# Designing a nanobody against a bacterial RidA family protein

The target is a bacterial protein of the RidA family. The site addressed here combines the face of a helix with neighbouring loops rich in aromatic and polar residues.

Target sequence: MDAITRYEIHEGWAHAGMVAAGGLVFVSYCVGRTTGTTTEQVHGALDTLEARLATIGLSLTHVVQVDALFADIWEIPAMEAVFRERFTAGYPARKSIQTAFAHEGLRFQLDAVAHRGVAAP

Starting nanobody: QVQLVETGGGLVQPGGSLRLSCTASGFDLILYFMNWVRQAPGKGLEWLSLISGLRGTTSYADSVKGRFTISRDNAKNTLYLQMNSLQPDDTAVYFCARGNTFGFSDDIDFLEHWGQGTQVTVSS

Modelled complex:
Amino acid sequence: MDAITRYEIHEGWAHAGMVAAGGLVFVSYCVGRTTGTTTEQVHGALDTLEARLATIGLSLTHVVQVDALFADIWEIPAMEAVFRERFTAGYPARKSIQTAFAHEGLRFQLDAVAHRGVAAP
Amino acid sequence: QVQLVETGGGLVQPGGSLRLSCTASGFDLILYFMNWVRQAPGKGLEWLSLISGLRGTTSYADSVKGRFTISRDNAKNTLYLQMNSLQPDDTAVYFCARGNTFGFSDDIDFLEHWGQGTQVTVSS
Repeated sequence: MDAITRYEIHEGWAHAGMVAAGGLVFVSYCVGRTTGTTTEQVHGALDTLEARLATIGLSLTHVVQVDALFADIWEIPAMEAVFRERFTAGYPARKSIQTAFAHEGLRFQLDAVAHRGVAAP
Repeated sequence: QVQLVETGGGLVQPGGSLRLSCTASGFDLILYFMNWVRQAPGKGLEWLSLISGLRGTTSYADSVKGRFTISRDNAKNTLYLQMNSLQPDDTAVYFCARGNTFGFSDDIDFLEHWGQGTQVTVSS
């Protein structure tokens, strides 16, 4: 049975920033900016994801799944334009949903799953 | 051990310029949203500017846009704030602060690891 490793533990919010198990890394919600357009907030969320993964030697190339959360689901095309720019080694599996956020001004949030393996050539 | 140290504050005449520095240790600042925040006498904290991690994208509060420029030198692990056209109401203690790795990088309530601050005084 593979060990479970927890990173970036925040006791006050009762969560870990990332949890590694079985070769997978589950990345908690990522938010960059709390202001600006959805396009700007998608870039910010990916910047947070990328920085968080970098602390354990991973990059966006290791991301295999993204749950994308929107204040306005009709802004999926704006997110897709950013994803085409940022995911240069292949796109993750994706679910996109509309939801309310616990922070005023937030238009976009994501969570992700990464795999520790090397990317296929 | 994460540490941020601001320098470059001082007394300057109205219309003048200063460049603040923030030297980071214990982490690579390119991996984080880095922020400048100030506190004027008797006032609350005011967020001024950020620079994003790997991409280096900048953003500014309306109160300083066009006058202040955030930048960094990644080789020196140092963040900068160039302040031009300074006015008396820019008088404050200026802090650099590291964004939370969980996000909310432009929200003061979520900034982690703050420097001790450097005083800027604008008076004739």

Nothing here is measured in a laboratory: all structures and outcomes are computed predictions. Numbering runs sequentially along each chain and follows no antibody scheme.

At the start, binder Phe33 in CDR1 and Leu54 and Arg55 in CDR2 meet the target helix around Asp47 and Glu50. CDR3 covers the loops, with binder Phe102 beside target Trp13 and binder Phe104 against target Val31. All substitutions are in the binder, and each candidate is made from the running best and compared with it.

1. The sequence containing p.Phe104Ile/p.Asp107Thr is predicted to bind the target more loosely. In CDR3, Phe104 lies against target Tyr29, Val31, Thr34 and His103, while binder Asp107 hydrogen-bonds to that histidine. The candidate cannot be placed reliably, so its new contacts are unknown.

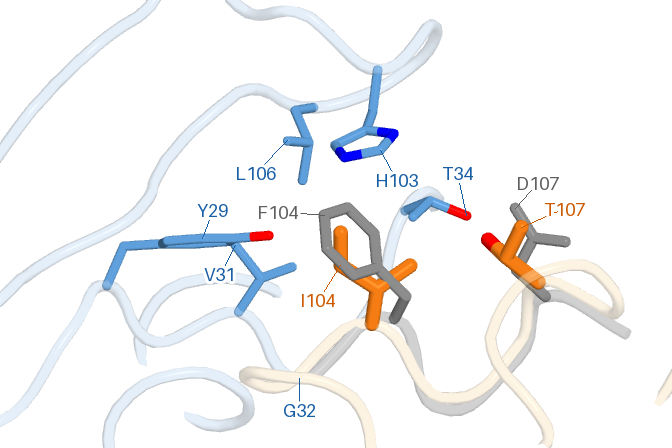
Close-up of p.Phe104Ile/p.Asp107Thr, with old side chains gray, new ones orange and target residues, including Tyr29, Val31 and His103, blue. Dashes in these pictures mark polar contacts in a single prediction; some don't hold up in repeat predictions, and the text doesn't count them.

2. In the model, p.Leu54Tyr/p.Phe104Met/p.Asp107Ser seems unfavorable to binding. The same CDR3 positions change, along with the leucine that rests on target Glu50. Methionine keeps position 104 hydrophobic, but without a dependable structure, its fit cannot be judged.

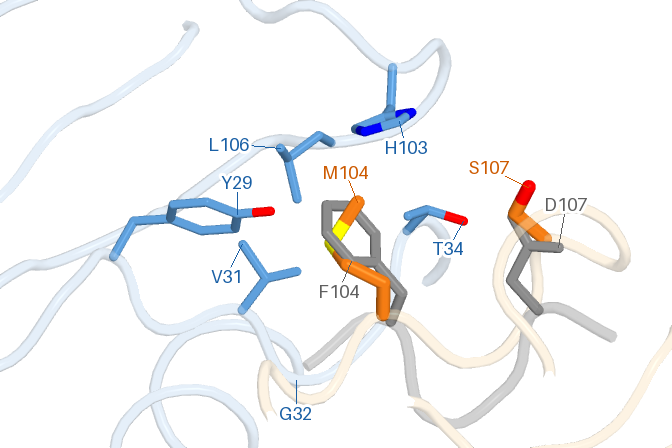
Close-up of p.Phe104Met/p.Asp107Ser with target Val31, Thr34 and His103.

3. The modelled interface after p.Thr101Pro/p.Ser105Ala is plausibly less stable. In CDR3, Thr101 hydrogen-bonds to target Glu8 and Arg52, and binder Ser105 pairs backbone to backbone with target Gly32. Both substitutions remove a hydroxyl, but the complex is too uncertain to show whether that matters.

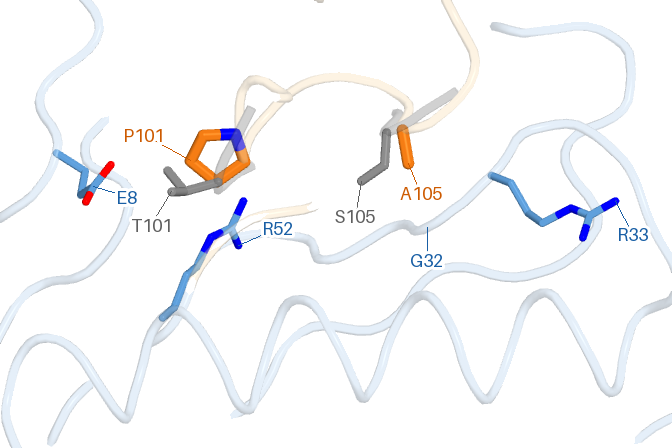
Close-up of p.Thr101Pro/p.Ser105Ala with target Glu8, Gly32 and Arg52.

4. Once p.Arg55Leu/p.Phe102Met/p.Asp106Lys is introduced, the nanobody is expected to bind more weakly. It gives up the arginine that forms salt bridges with target Asp47 and Glu85, the ring beside target Trp13, and the aspartate bonded to target Thr34 and Thr35. No trustworthy placement emerges, though lysine near target Arg33 might add repulsion.

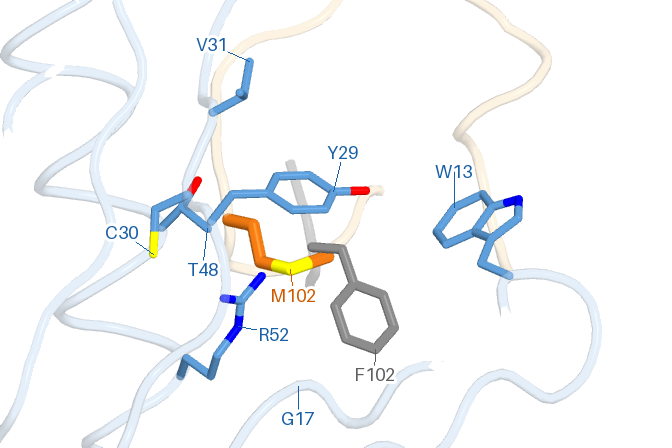
Close-up of p.Phe102Met, laid onto the earlier design's pose, with target Trp13, Tyr29 and Arg52.

5. The predicted outcome of p.Gly53Pro/p.Phe102His is a large gain in binding. In CDR2, glycine has no consistent partner, whereas proline rests on target Asp47 and Ala51 and may stiffen the loop. Binder His102 keeps a ring among target Glu8, His10, Trp13 and His15, and adds hydrogen bonds to target His15, the Glu8 backbone and, through its own backbone, Tyr29. A polar ring plausibly suits this partly polar pocket, but either substitution could drive the gain. Both are carried forward.

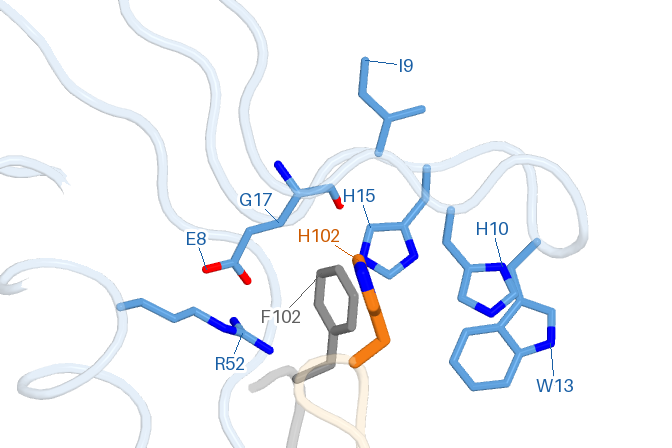
Close-up of p.Phe102His with target Glu8, His10, Trp13 and His15.

6. The sequence containing p.Pro53Ser/p.His102Asn is predicted to bind far more loosely. Serine trades proline's packing for a hydrogen bond to the backbone of target Asp47. Asparagine keeps histidine's backbone bonds but loses the bond to target His15 and the packing against Glu8. Polarity alone apparently cannot replace this pair of rings.

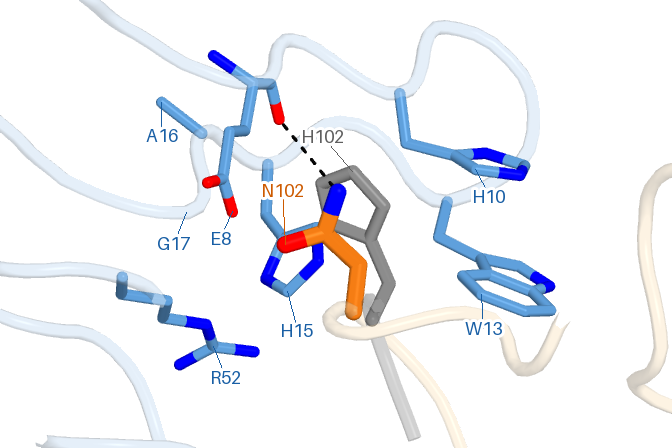
Close-up of p.His102Asn with target Glu8, Trp13 and His15.

7. Placed in the running best, p.Ser52Tyr/p.Arg55Gly seems strongly unfavorable to predicted binding. Both original CDR2 residues hold target Asp47, serine by a hydrogen bond and arginine by a salt bridge. The new arrangement is uncertain, but glycine cannot supply the charge, and tyrosine may be too bulky.

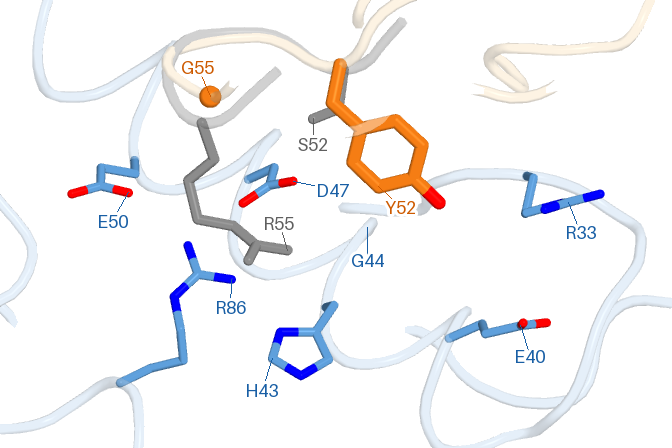
Close-up of p.Ser52Tyr/p.Arg55Gly with target His43, Asp47 and Arg86.

8. The computed interface after p.Leu54Val/p.Phe110Asp is plausibly much less stable. Valine still reaches target Glu50, but aspartate in CDR3 loses phenylalanine's contact with target Trp13. A small charged group is a poor partner for an indole face, making position 110 the likelier cause, though it is not tested alone.

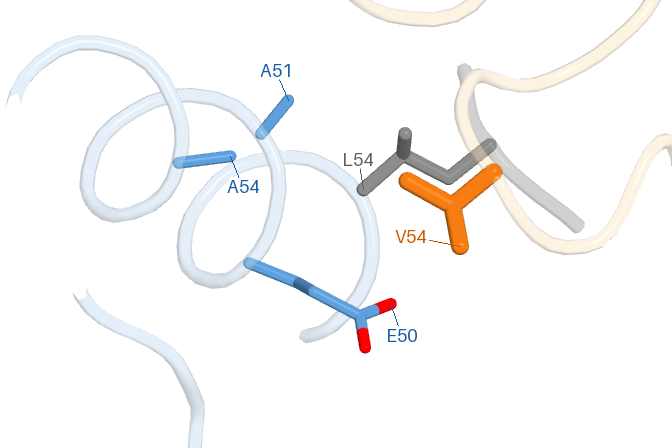
Close-up of p.Leu54Val with target Glu50, Ala51 and Ala54.

9. Once p.Phe33Pro/p.Leu54Phe/p.Ser59Asp is introduced, the nanobody becomes a far weaker binder in the model. In the running best, Phe33 covers target Gly32 and Gly44, and Ser59 in CDR2 hydrogen-bonds to target Arg33. Proline probably cannot cover that glycine surface, although no reliable structure confirms this.

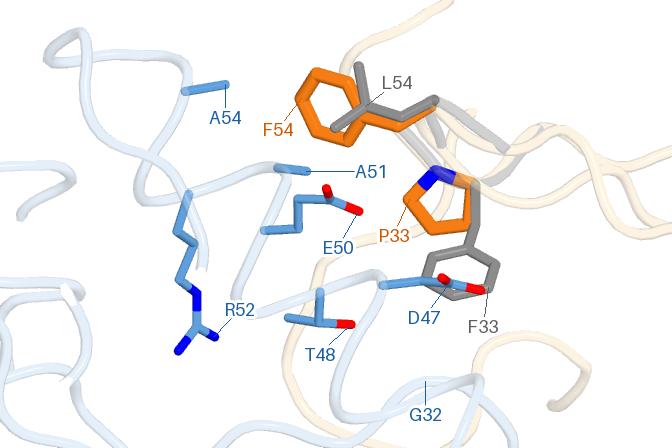
Close-up of p.Phe33Pro/p.Leu54Phe, laid onto the earlier design's pose, with target Gly32, Asp47 and Glu50.

10. The computed outcome of p.Leu50Gln/p.Asn100Tyr/p.Phe110Tyr is no real change in binding. Binder position 50 only grazes target Arg33 either way. Both CDR3 tyrosines keep contact with target Trp13, and Tyr100 also reaches target His10, but binder His102 loses its bond to target His15. These effects may cancel, and the running best stays.

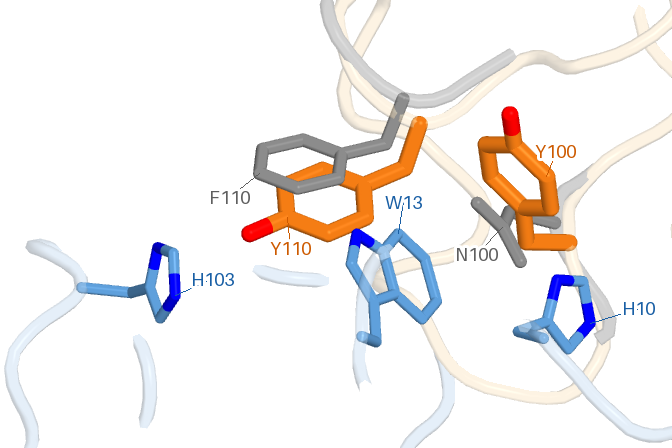
Close-up of p.Asn100Tyr/p.Phe110Tyr with target His10, Trp13 and His103.

11. The sequence containing p.Thr101Pro/p.Phe104Pro/p.Ser105Ala is predicted to bind more tightly. Binder Pro101 adds packing against target Glu8, and Pro104 reaches target Val31 while retaining Thr34 and His103. The backbone bonds to target Arg52 and Gly32 survive, so the prolines may stiffen CDR3 in a suitable shape. Two of these substitutions lose in candidate 3, suggesting that they depend on Pro104 or on the changes from candidate 5. All three are carried forward.

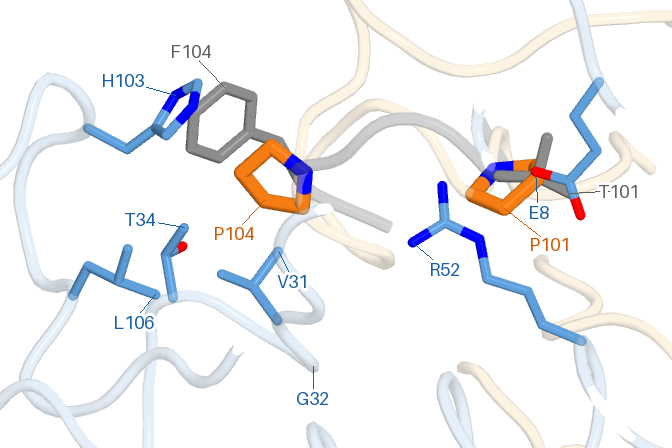
Close-up of p.Thr101Pro/p.Phe104Pro with target Glu8, Val31, Thr34 and His103.

12. In the model, p.Pro53His/p.Ser59Phe seems strongly unfavorable to binding. Histidine keeps proline's partners, adding target Thr48 and a bond to the Asp47 backbone. Phenylalanine lies against target Arg33 but loses serine's hydrogen bond. That loss, or the loss of proline's rigidity, may outweigh the added contacts.

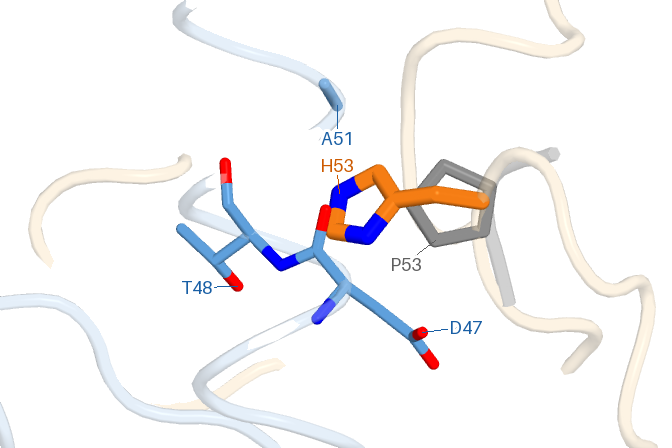
Close-up of p.Pro53His with target Asp47, Thr48 and Ala51.

13. The modelled interface after p.Phe33Trp/p.Thr57Ser is plausibly more stable. Tryptophan gives up contact with target Asp47 but still covers Gly32 and Gly44, and it hydrogen-bonds to target Thr48. Glycines leave room for a broad ring, and indole offers a donor that phenylalanine lacks. In CDR2, previously unengaged position 57 now brushes target Asp47, and binder Ser52 regains its bond to that residue. Both substitutions are carried forward, their separate shares unknown.

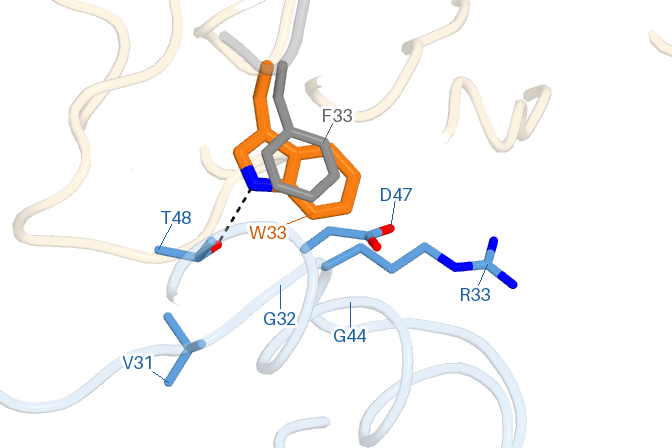
Close-up of p.Phe33Trp with target Gly32, Gly44 and Thr48.

14. Once p.Pro53Asn/p.Asp107Tyr is introduced, the nanobody is expected to bind far more weakly. Asparagine keeps proline's partners and bonds to the backbone of target Asp47. Tyrosine turns a glancing contact into packing against target Thr34 and His103, plus a bond to the Glu104 backbone. Although binder Ser52 and Ala105 lose some packing, the contacts do not readily explain so large a drop.

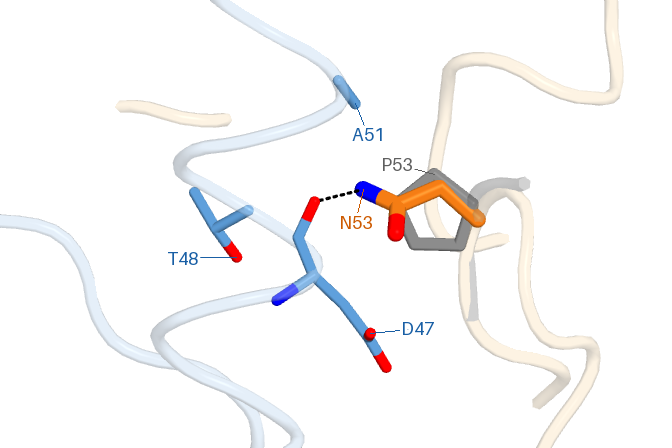
Close-up of p.Pro53Asn with target Asp47, Thr48 and Ala51.

15. The predicted outcome of p.Ser52His/p.Asp107Thr is a loss of binding. Histidine preserves serine's hydrogen bond to target Asp47 but not its packing, perhaps because the ring fits less snugly. Threonine skims target Thr34 instead of His103, and binder Ala105 loses its packing against target Gly32.

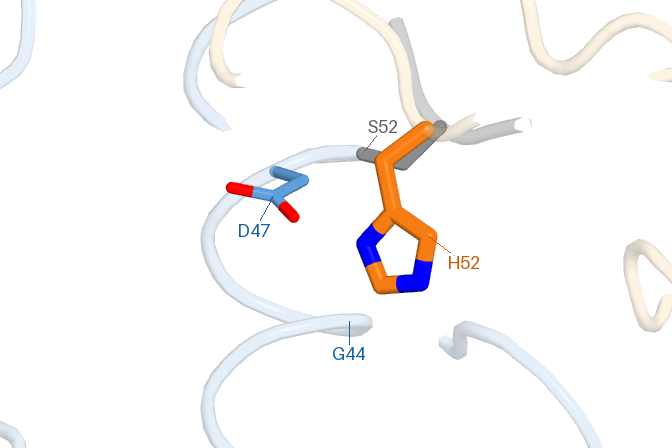
Close-up of p.Ser52His with target Gly44 and Asp47.

16. The sequence containing p.Leu54Asn/p.Ser59Pro/p.Pro104Thr is predicted to bind far more loosely. Asparagine scarcely reaches target Glu50, and proline at 59 loses the hydrogen bond to target Arg33. Threonine keeps the contacts of position 104 but may loosen CDR3, whose Pro101 no longer rests on target Glu8.

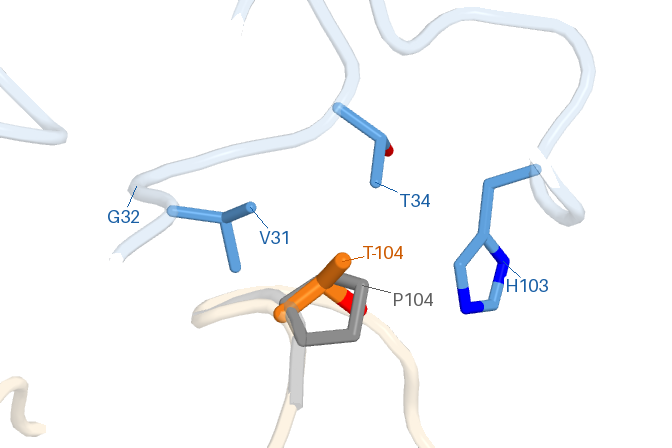
Close-up of p.Pro104Thr with target Val31, Thr34 and His103.

17. Placed in the running best, p.Leu54Tyr/p.Arg55Lys/p.Ser59Asp seems strongly unfavorable to predicted binding. Tyrosine shifts from target Glu50 to Ala51 and Ala54. Lysine keeps the positive charge but loses the salt bridge to target Asp47, which binder Ser52 and Pro53 also release. A new salt bridge from binder Asp59 to target Arg33 apparently cannot compensate.

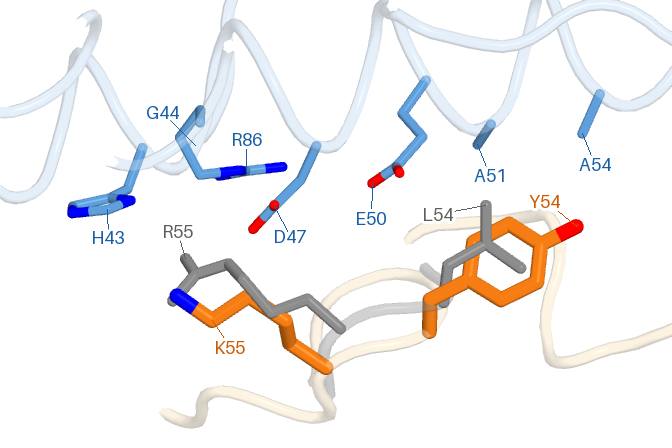
Close-up of p.Leu54Tyr/p.Arg55Lys with target Asp47, Glu50, Ala51 and Arg86.

18. The computed interface after p.Ala105Arg/p.Asp107Glu is plausibly much less stable. Arginine keeps alanine's backbone pairing and adds bonds to target Thr48 and the Val31 backbone, while glutamate settles against target Thr34. However, the new positive charge sits near target Arg52, and binder Pro104 loses target Val31, suggesting repulsion or crowding.

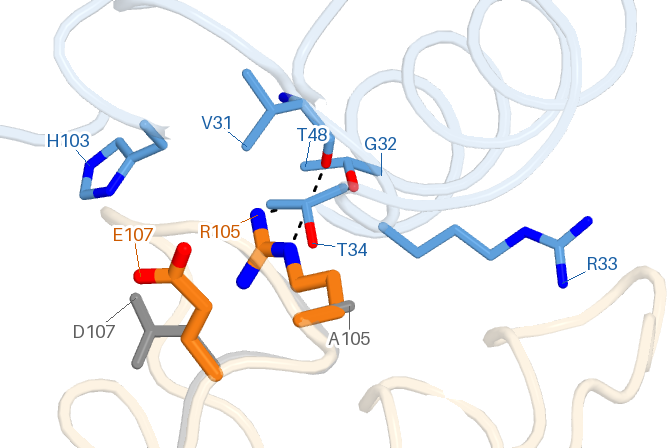
Close-up of p.Ala105Arg/p.Asp107Glu with target Val31, Gly32, Thr34 and Thr48.

The overall best is candidate 13, which is predicted to bind far better than the starting nanobody. It carries p.Phe33Trp/p.Gly53Pro/p.Thr57Ser/p.Thr101Pro/p.Phe102His/p.Phe104Pro/p.Ser105Ala.

Final sequence: QVQLVETGGGLVQPGGSLRLSCTASGFDLILYWMNWVRQAPGKGLEWLSLISPLRGSTSYADSVKGRFTISRDNAKNTLYLQMNSLQPDDTAVYFCARGNPHGPADDIDFLEHWGQGTQVTVSS

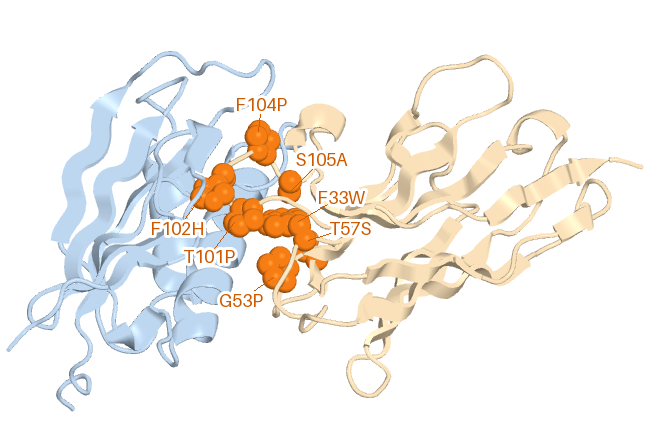
The whole final complex, with the target pale blue, the binder pale orange and side chains that differ from the start as orange spheres.

Because substitutions always come in groups, preferences at single positions are inferences. Along the target helix, the predictions favor a broad aromatic with a hydrogen-bond donor at binder position 33, and serine, proline and arginine at 52, 53 and 55 around target Asp47. Leucine at 54 and serine at 59 hold target Glu50 and Arg33. In CDR3, they favor histidine at 102, prolines at 101 and 104 together with a small residue at 105, aspartate at 106 beside target Thr34, and an aromatic at 110 against target Trp13.

The predictions disfavor loosening the hold on target Asp47, bringing new positive charge near target Arg33 or Arg52, and trading binder Pro53 for a residue that offers an extra hydrogen bond. They appear to reward loop shape and close fit more than added contacts.